The starting design is a 94-residue minibinder aimed at ribose 5-phosphate isomerase B from an Elusimicrobiota bacterium.

Target sequence: MRKASSIIAIGSDHAGWALKNTLLRFLSRRGFRVLNFGCDNDQTRVDYPDYAKSVALAVHRKKADMGVLCCGTGIGMSIAANKIPGIRAAVVWNQRSATLAKEHNAANILCLSGRLLSIPQAKRSLLAFLSAEVSTEPRHKKRIKKIAALERNHQ

Starting design: QKNFEGIDAEELMKYLREQAVEFAAENGKEPTTDLSKVGPDDFLISVENYFEQHGYELSNEQAAKFVEAYERFVKEGLPPEELEKDLQILIESN

Computed backbone of the complex, before any changes:
Amino acid sequence: MRKASSIIAIGSDHAGWALKNTLLRFLSRRGFRVLNFGCDNDQTRVDYPDYAKSVALAVHRKKADMGVLCCGTGIGMSIAANKIPGIRAAVVWNQRSATLAKEHNAANILCLSGRLLSIPQAKRSLLAFLSAEVSTEPRHKKRIKKIAALERNHQ
Amino acid sequence: QKNFEGIDAEELMKYLREQAVEFAAENGKEPTTDLSKVGPDDFLISVENYFEQHGYELSNEQAAKFVEAYERFVKEGLPPEELEKDLQILIESN
Repeated sequence: MRKASSIIAIGSDHAGWALKNTLLRFLSRRGFRVLNFGCDNDQTRVDYPDYAKSVALAVHRKKADMGVLCCGTGIGMSIAANKIPGIRAAVVWNQRSATLAKEHNAANILCLSGRLLSIPQAKRSLLAFLSAEVSTEPRHKKRIKKIAALERNHQ
Repeated sequence: QKNFEGIDAEELMKYLREQAVEFAAENGKEPTTDLSKVGPDDFLISVENYFEQHGYELSNEQAAKFVEAYERFVKEGLPPEELEKDLQILIESN
């Protein structure tokens, strides 16, 4: 596999910790540069918004090109990350939804369920998300601009 | 130098076919056990996961050899039995 130049920020709460570490190894073996924002173990309960914030800020500030967040369902991670300006975090459930999140929605953070996805499904979804390219179709570009406008109008 | 205890190419092929069906479903396609449809990246994910389930982590060199066998299988249009033979050799050679 050819070495990738992308920098990936990864984070989890305690419920997503095992999946996060599996994906960290998976990405590292494939030559991605990975910034691990925690959490540090699956024994100590933590508050998922703290880790969503760390990853989202890394992406927002261009320290990372994309982000990956793992928790029980991925839903809370997405809600929290989407509070950071410029972030489009998407919860995905399979390879196709991961591809479409990038292609149609220009998602820059992928949220994965440690409880609901098998390891192969999570790996396939992550690789599809990283490999997909944002669509150049005008209708998708227009909708993405409307999403960004929501942030400005309510800041 | 190390044998992969408890790993058998026939069982690996069975697992890979199951993953091909799952791959097709994830992409909204008709179910198939045709391994040529999954592609090298998803093939490798399945192989690595199978070995991990049995307590083994493939080295990058070992992983590359599995991908090479898969790519030959696809490029030459080989029957699944030939892929199985290649996988057996890789399993036995470490």

The binder lays its first two helices against a largely helical, positively charged patch. From helix 1, Gln19, Glu22 and Glu26 converge on target Arg124, while Phe23 and Asn27 meet target Gln95. From helix 2, Asp42 hydrogen-bonds to target Gln95, Ile45 rests against target Phe26, Lys123 and Arg124, and Glu48 and Glu52 pair with basic side chains. The following loop reaches target Arg29.

All structures and binding effects here are computed, so they are plausible estimates and not measurements. Mutations always refer to the binder, and each design is compared with the working design, the best so far.

## Design 1: Leu44

Is the Leu44 to Val design worth synthesizing for tighter binding?

Prediction: No, it probably binds worse. This helix 2 position only grazes target Arg30 with either side chain, so the contacts do not explain the loss. Valine is less favorable in helices, which may matter. Leu44 stays.

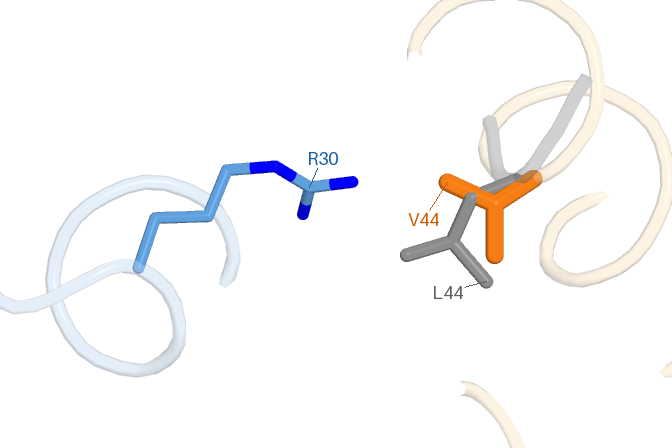
Leu44 to Val beside target Arg30, with the old side chain gray, the new one orange and target residues blue. Here and below, any dashes link polar atoms that lie close in one sampled model; the text follows the consensus of the predictions, so the two can differ.

## Design 2: Asp42

Does Asp42 to Val improve predicted binding?

Prediction: Yes, binding is expected to go up. Valine still lies against target Arg124 but gives up aspartate's hydrogen bond to target Gln95. Binder Asn27 also loses its bond to Gln95, while binder Gln19 gains contact with target Pro120. A small nonpolar group may suit the hydrocarbon stem of Arg124 enough to offset those losses. Val42 enters the working design.

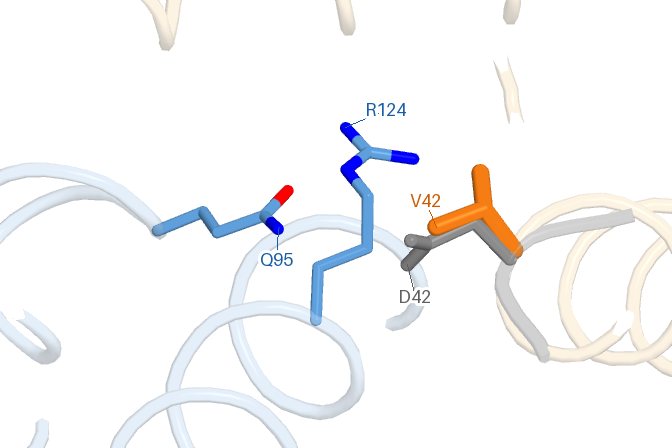
Asp42 to Val, with target Gln95 and Arg124.

## Design 3: Asp41 and Leu58

True or false: combining Asp41 to Asn with Leu58 to Ala would outperform the working design.

Prediction: False, it should bind far worse. Position 41 in helix 2 still touches target Leu127, and loop position 58 keeps its backbone hydrogen bond to target Arg29, leaving the drop unexplained by contacts. Lost negative charge or weaker packing within the binder could be responsible. Neither mutation is kept.

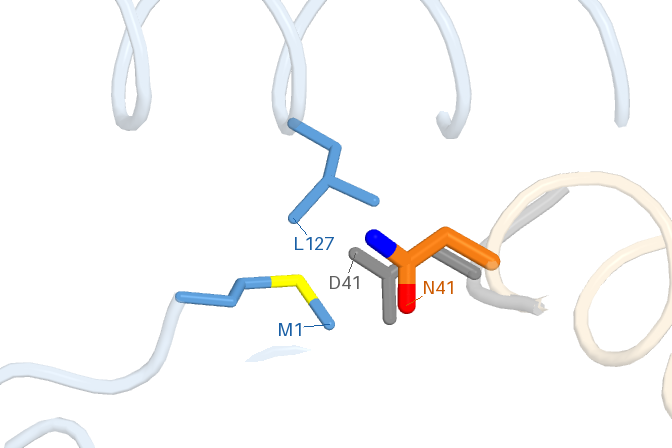
Asp41 to Asn, with target Met1 and Leu127.

## Design 4: Glu48 and Ala63

Would Glu48 to Lys plus Ala63 to Phe be worth making for a tighter binder?

Prediction: No, it probably binds much worse. Glu48 forms salt bridges with target Arg29 and Arg30, and Ala63 in helix 3 brushes Arg29. The mutant has no reliable placement on the target. Lysine may be repelled by the arginines and phenylalanine may crowd its surroundings, but their effects cannot be separated. Both are dropped.

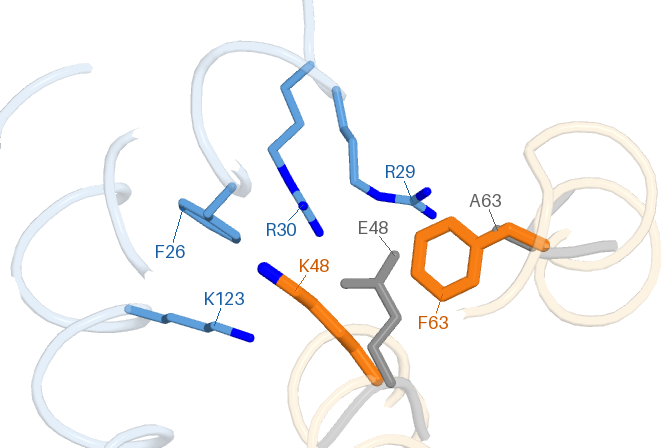
Glu48 to Lys and Ala63 to Phe, laid onto the earlier design's pose, with target Phe26, Arg29, Arg30 and Lys123.

## Design 5: Phe23 and Glu48

Do Phe23 to His and Glu48 to Met together strengthen modelled binding?

Prediction: No, it falls sharply, and the binder's position becomes uncertain. Phe23 had leaned on target Gln95, and methionine cannot reproduce the salt bridges of Glu48. Removing that acid is a plausible cause shared with the previous design, though histidine may contribute. The working design is unchanged.

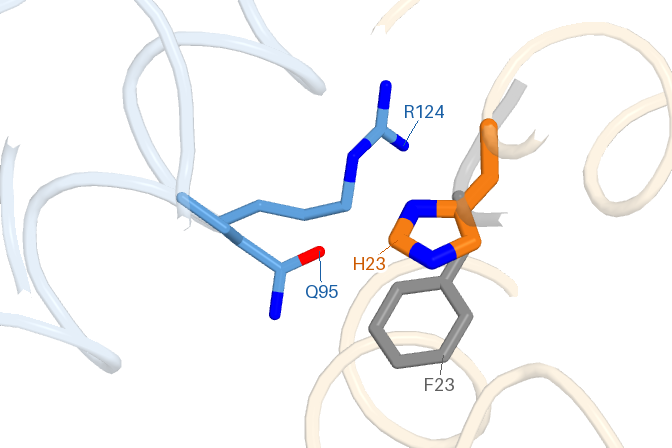
Phe23 to His, with target Gln95 and Arg124.

## Design 6: Asn49

True or false: Asn49 to His would beat the working design.

Prediction: True, it should bind better. In helix 2, asparagine touches target Pro120 and hydrogen-bonds to target Lys123. Histidine gives up that bond but covers target Ile119 as well as Pro120. Binder Ile45 also gains contact with Pro120 as binder Gln19 loses it. The flat ring probably fits this nonpolar spot better than an amide. His49 is carried forward with Val42.

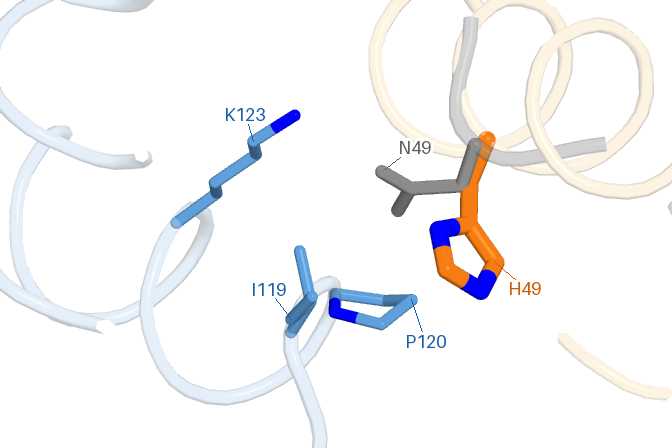
Asn49 to His, with target Ile119, Pro120 and Lys123.

## Design 7: Glu26 and Val42

If tighter binding is the goal, is Glu26 to Ala with Val42 to Ile worth synthesizing?

Prediction: No, it is likely to bind far worse. Glu26 rests on target Asn94 and forms a salt bridge with target Arg124, whereas alanine only skims target Asn94, Gln95 and Arg96. Isoleucine keeps valine's contact with Arg124. The missing salt bridge is the more obvious suspect, though this pair cannot establish that. Neither is retained.

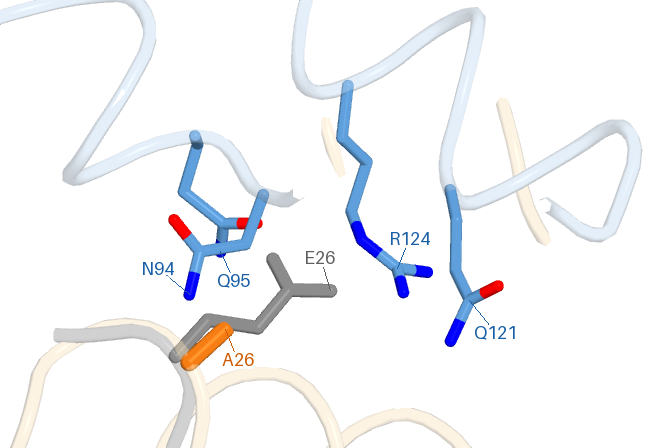
Glu26 to Ala, with target Asn94, Gln95, Gln121 and Arg124.

## Design 8: Glu26

Does Glu26 to Tyr help the binder in the predictions?

Prediction: No, computed binding is much worse. The contacts with target Asn94 and Arg124 give way to a complex with no dependable arrangement. An aromatic ring can stack against arginine, but here it apparently cannot replace the negative charge. Glu26 stays.

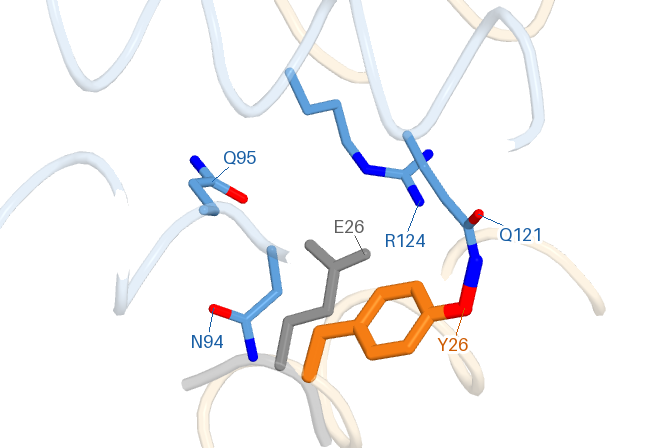
Glu26 to Tyr, with target Asn94, Gln95, Gln121 and Arg124.

## Design 9: Glu26

True or false: Glu26 to Leu would outperform the working design.

Prediction: False, it should fall far short. Again the binder finds no convincing pose. Leucine is close to glutamate in size and favors helices, which suggests that the missing ingredient is the carboxylate paired with target Arg124. Leucine is set aside.

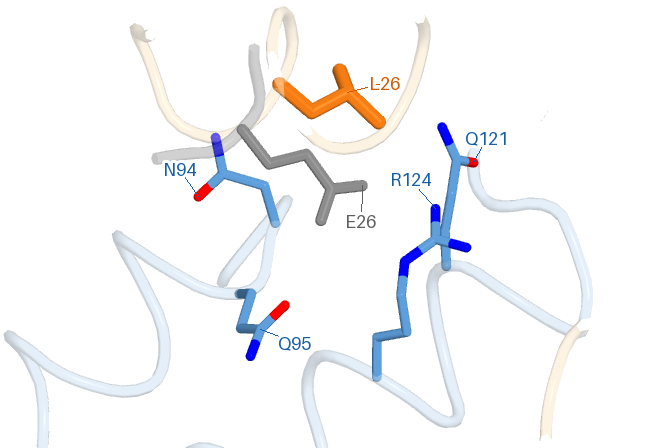
Glu26 to Leu, with target Asn94, Gln95, Gln121 and Arg124.

## Design 10: Asn60

Is Asn60 to Asp worth making to tighten binding?

Prediction: Probably not; binding looks about unchanged. In helix 3, a glancing contact with target Arg29 becomes a salt bridge. That arginine already has acidic partners in the binder, so another may add little. Asn60 remains.

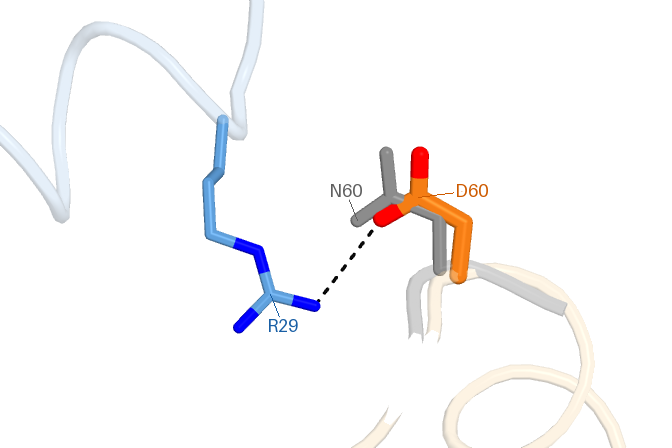
Asn60 to Asp, with target Arg29.

## Design 11: Val42

Does Val42 to Trp raise the expected affinity?

Prediction: No, it drops steeply. Tryptophan still contacts target Arg124, but helix 1 rearranges its contacts. Binder Phe23 gains Arg124 and binder Glu26 gains target Gln121, while binder Gln19 loses its hydrogen bond to Arg124 and binder Glu22 loses its bonds to both. The bulky ring seems to disrupt this polar network. Val42 stays.

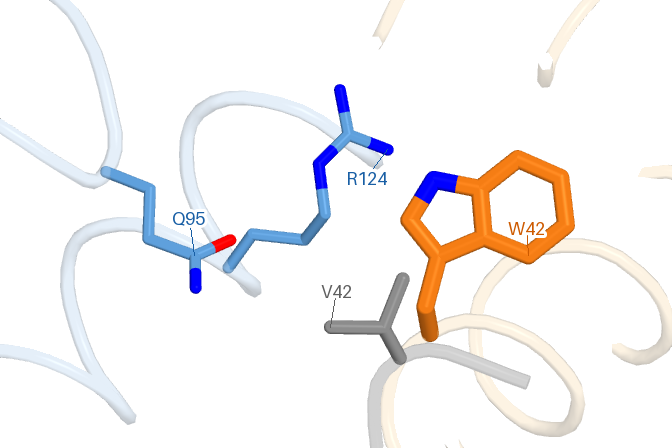
Val42 to Trp, with target Gln95 and Arg124.

## Design 12: Ile45

True or false: Ile45 to Lys would bind better than the working design.

Prediction: False, it should be far weaker. Isoleucine nestles among target Phe26, Pro120, Lys123 and Arg124, and with lysine no trustworthy pose emerges. A positive charge is probably unwelcome in a site lined by nonpolar groups and basic residues. Ile45 is kept.

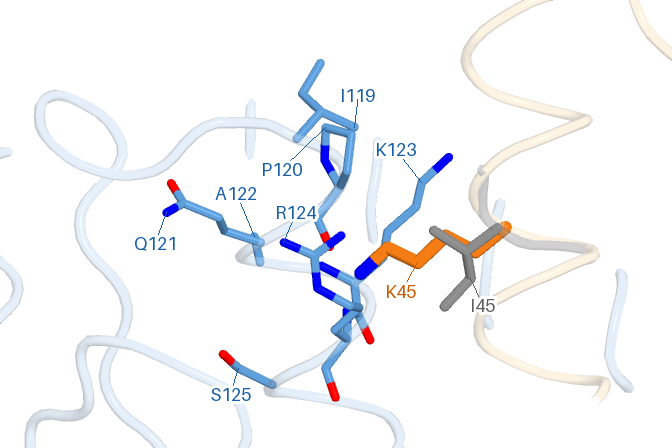
Ile45 to Lys, laid onto the earlier design's pose, with target Ile119 through Ser125.

## Design 13: Ile45 and Glu52

Would Ile45 to Val with Glu52 to Leu merit synthesis as a tighter binder?

Prediction: No, it probably binds worse. The shorter valine keeps target Phe26, Pro120 and Lys123 but no longer reaches Arg124. Leucine loses the salt bridge from Glu52 to target Lys123 and finds no lasting contact. Binder Asp41 also leaves target Leu127. Either mutation could account for the decline, and both are discarded.

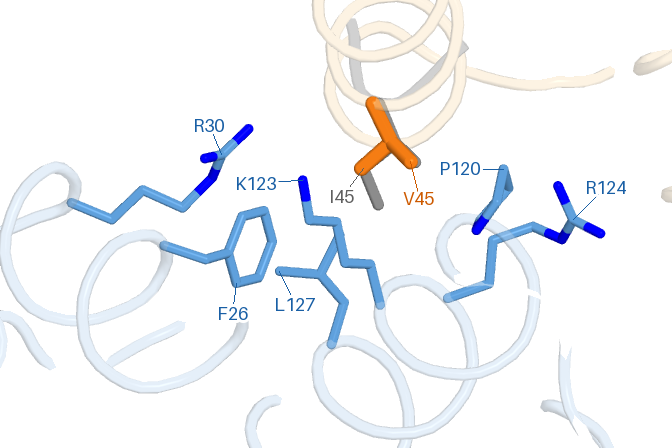
Ile45 to Val, with target Phe26, Arg30, Pro120, Lys123, Arg124 and Leu127.

## Design 14: Phe23 and Val42

Do Phe23 to Ile and Val42 to Asp improve computed binding?

Prediction: Yes, it goes up. Position 23 trades packing on target Gln95 for packing on target Arg124. The restored aspartate regains its hydrogen bond to Gln95 and stays against Arg124. Valine was favored earlier, alongside Phe23 and Asn49, so the preference at 42 may depend on its neighbors, or isoleucine may outweigh a cost of reverting. Both mutations join His49 in the working design.

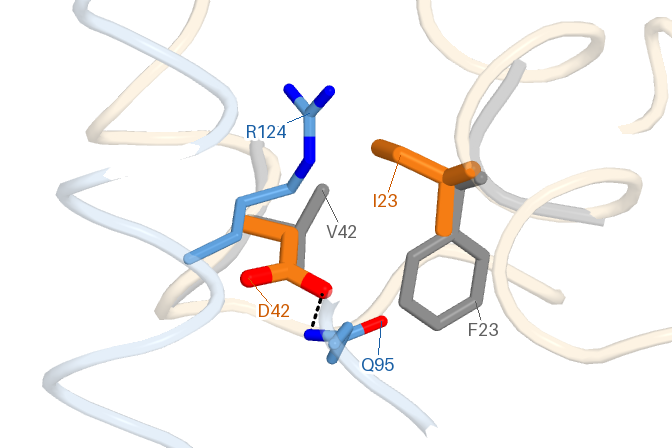
Val42 to Asp and Phe23 to Ile, with target Gln95 and Arg124.

## Design 15: Glu26 and Asp41

True or false: Glu26 to Asn with Asp41 to Tyr would surpass the working design.

Prediction: False, it should underperform badly. Asn26 keeps contact with target Asn94 and gains a backbone hydrogen bond to target Arg96, but loses the salt bridge to Arg124, as does binder Glu22. Tyr41 touches target Met1 instead of Leu127. Binder Asp42 gains bonds to Arg124 and binder Asn27 packs against target Gln95, apparently without compensating. The result fits a need for Glu26, though tyrosine may share the blame. Neither is adopted.

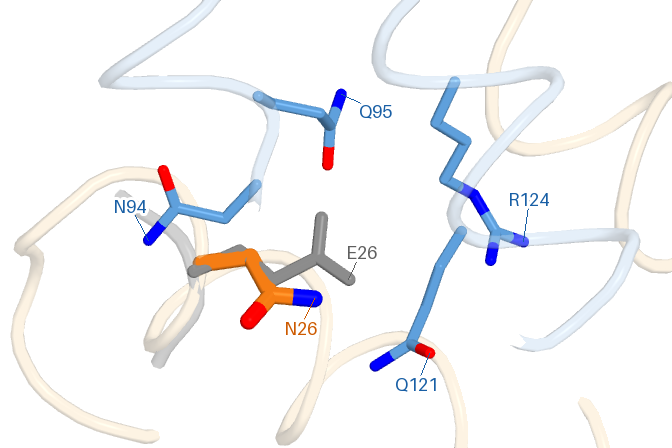
Glu26 to Asn, with target Asn94, Gln95, Gln121 and Arg124.

## What the target favors

The best design overall is design 14, which differs from the start by Phe23 to Ile and Asn49 to His. It is predicted to bind far better than the start, with a confidently modelled interface.

Final design: QKNFEGIDAEELMKYLREQAVEIAAENGKEPTTDLSKVGPDDFLISVEHYFEQHGYELSNEQAAKFVEAYERFVKEGLPPEELEKDLQILIESN

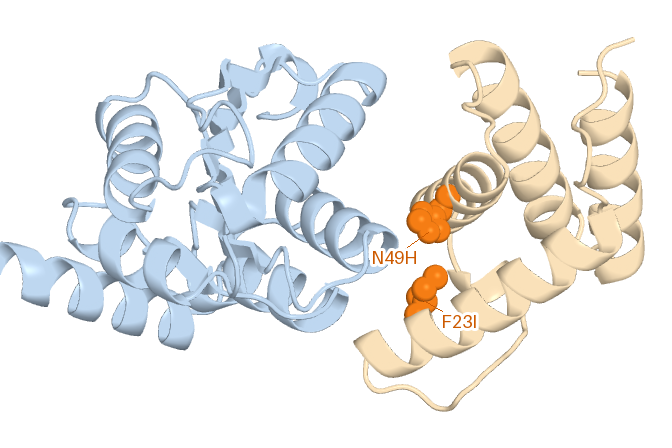
The final complex, with the target pale blue, the binder pale orange and side chains that differ from the start as orange spheres.

The predictions favor a binder that surrounds target Arg124 with acids at 22 and 26, a hydrogen-bonding Gln19 and compact packing from Ile23. Glu26 has the strongest support, since every design replacing it fares far worse. Position 42 accommodates valine or aspartate, with aspartate joining Asn27 in bonding to target Gln95.

Along helix 2, the predictions favor nonpolar isoleucine at 45, against target Phe26 and Pro120, and a histidine ring at 49, over target Ile119 and Pro120. Glu48 near target Arg30 and Asp41 by target Leu127 look worth keeping, though both are tested only in paired mutations. Glu57 and the backbone of Leu58 hold target Arg29, where an extra acid brings no evident gain.

The changes to avoid, on these predictions, are removing the charge at 26, putting lysine at 45, crowding 42 with tryptophan and shortening Leu44 to valine.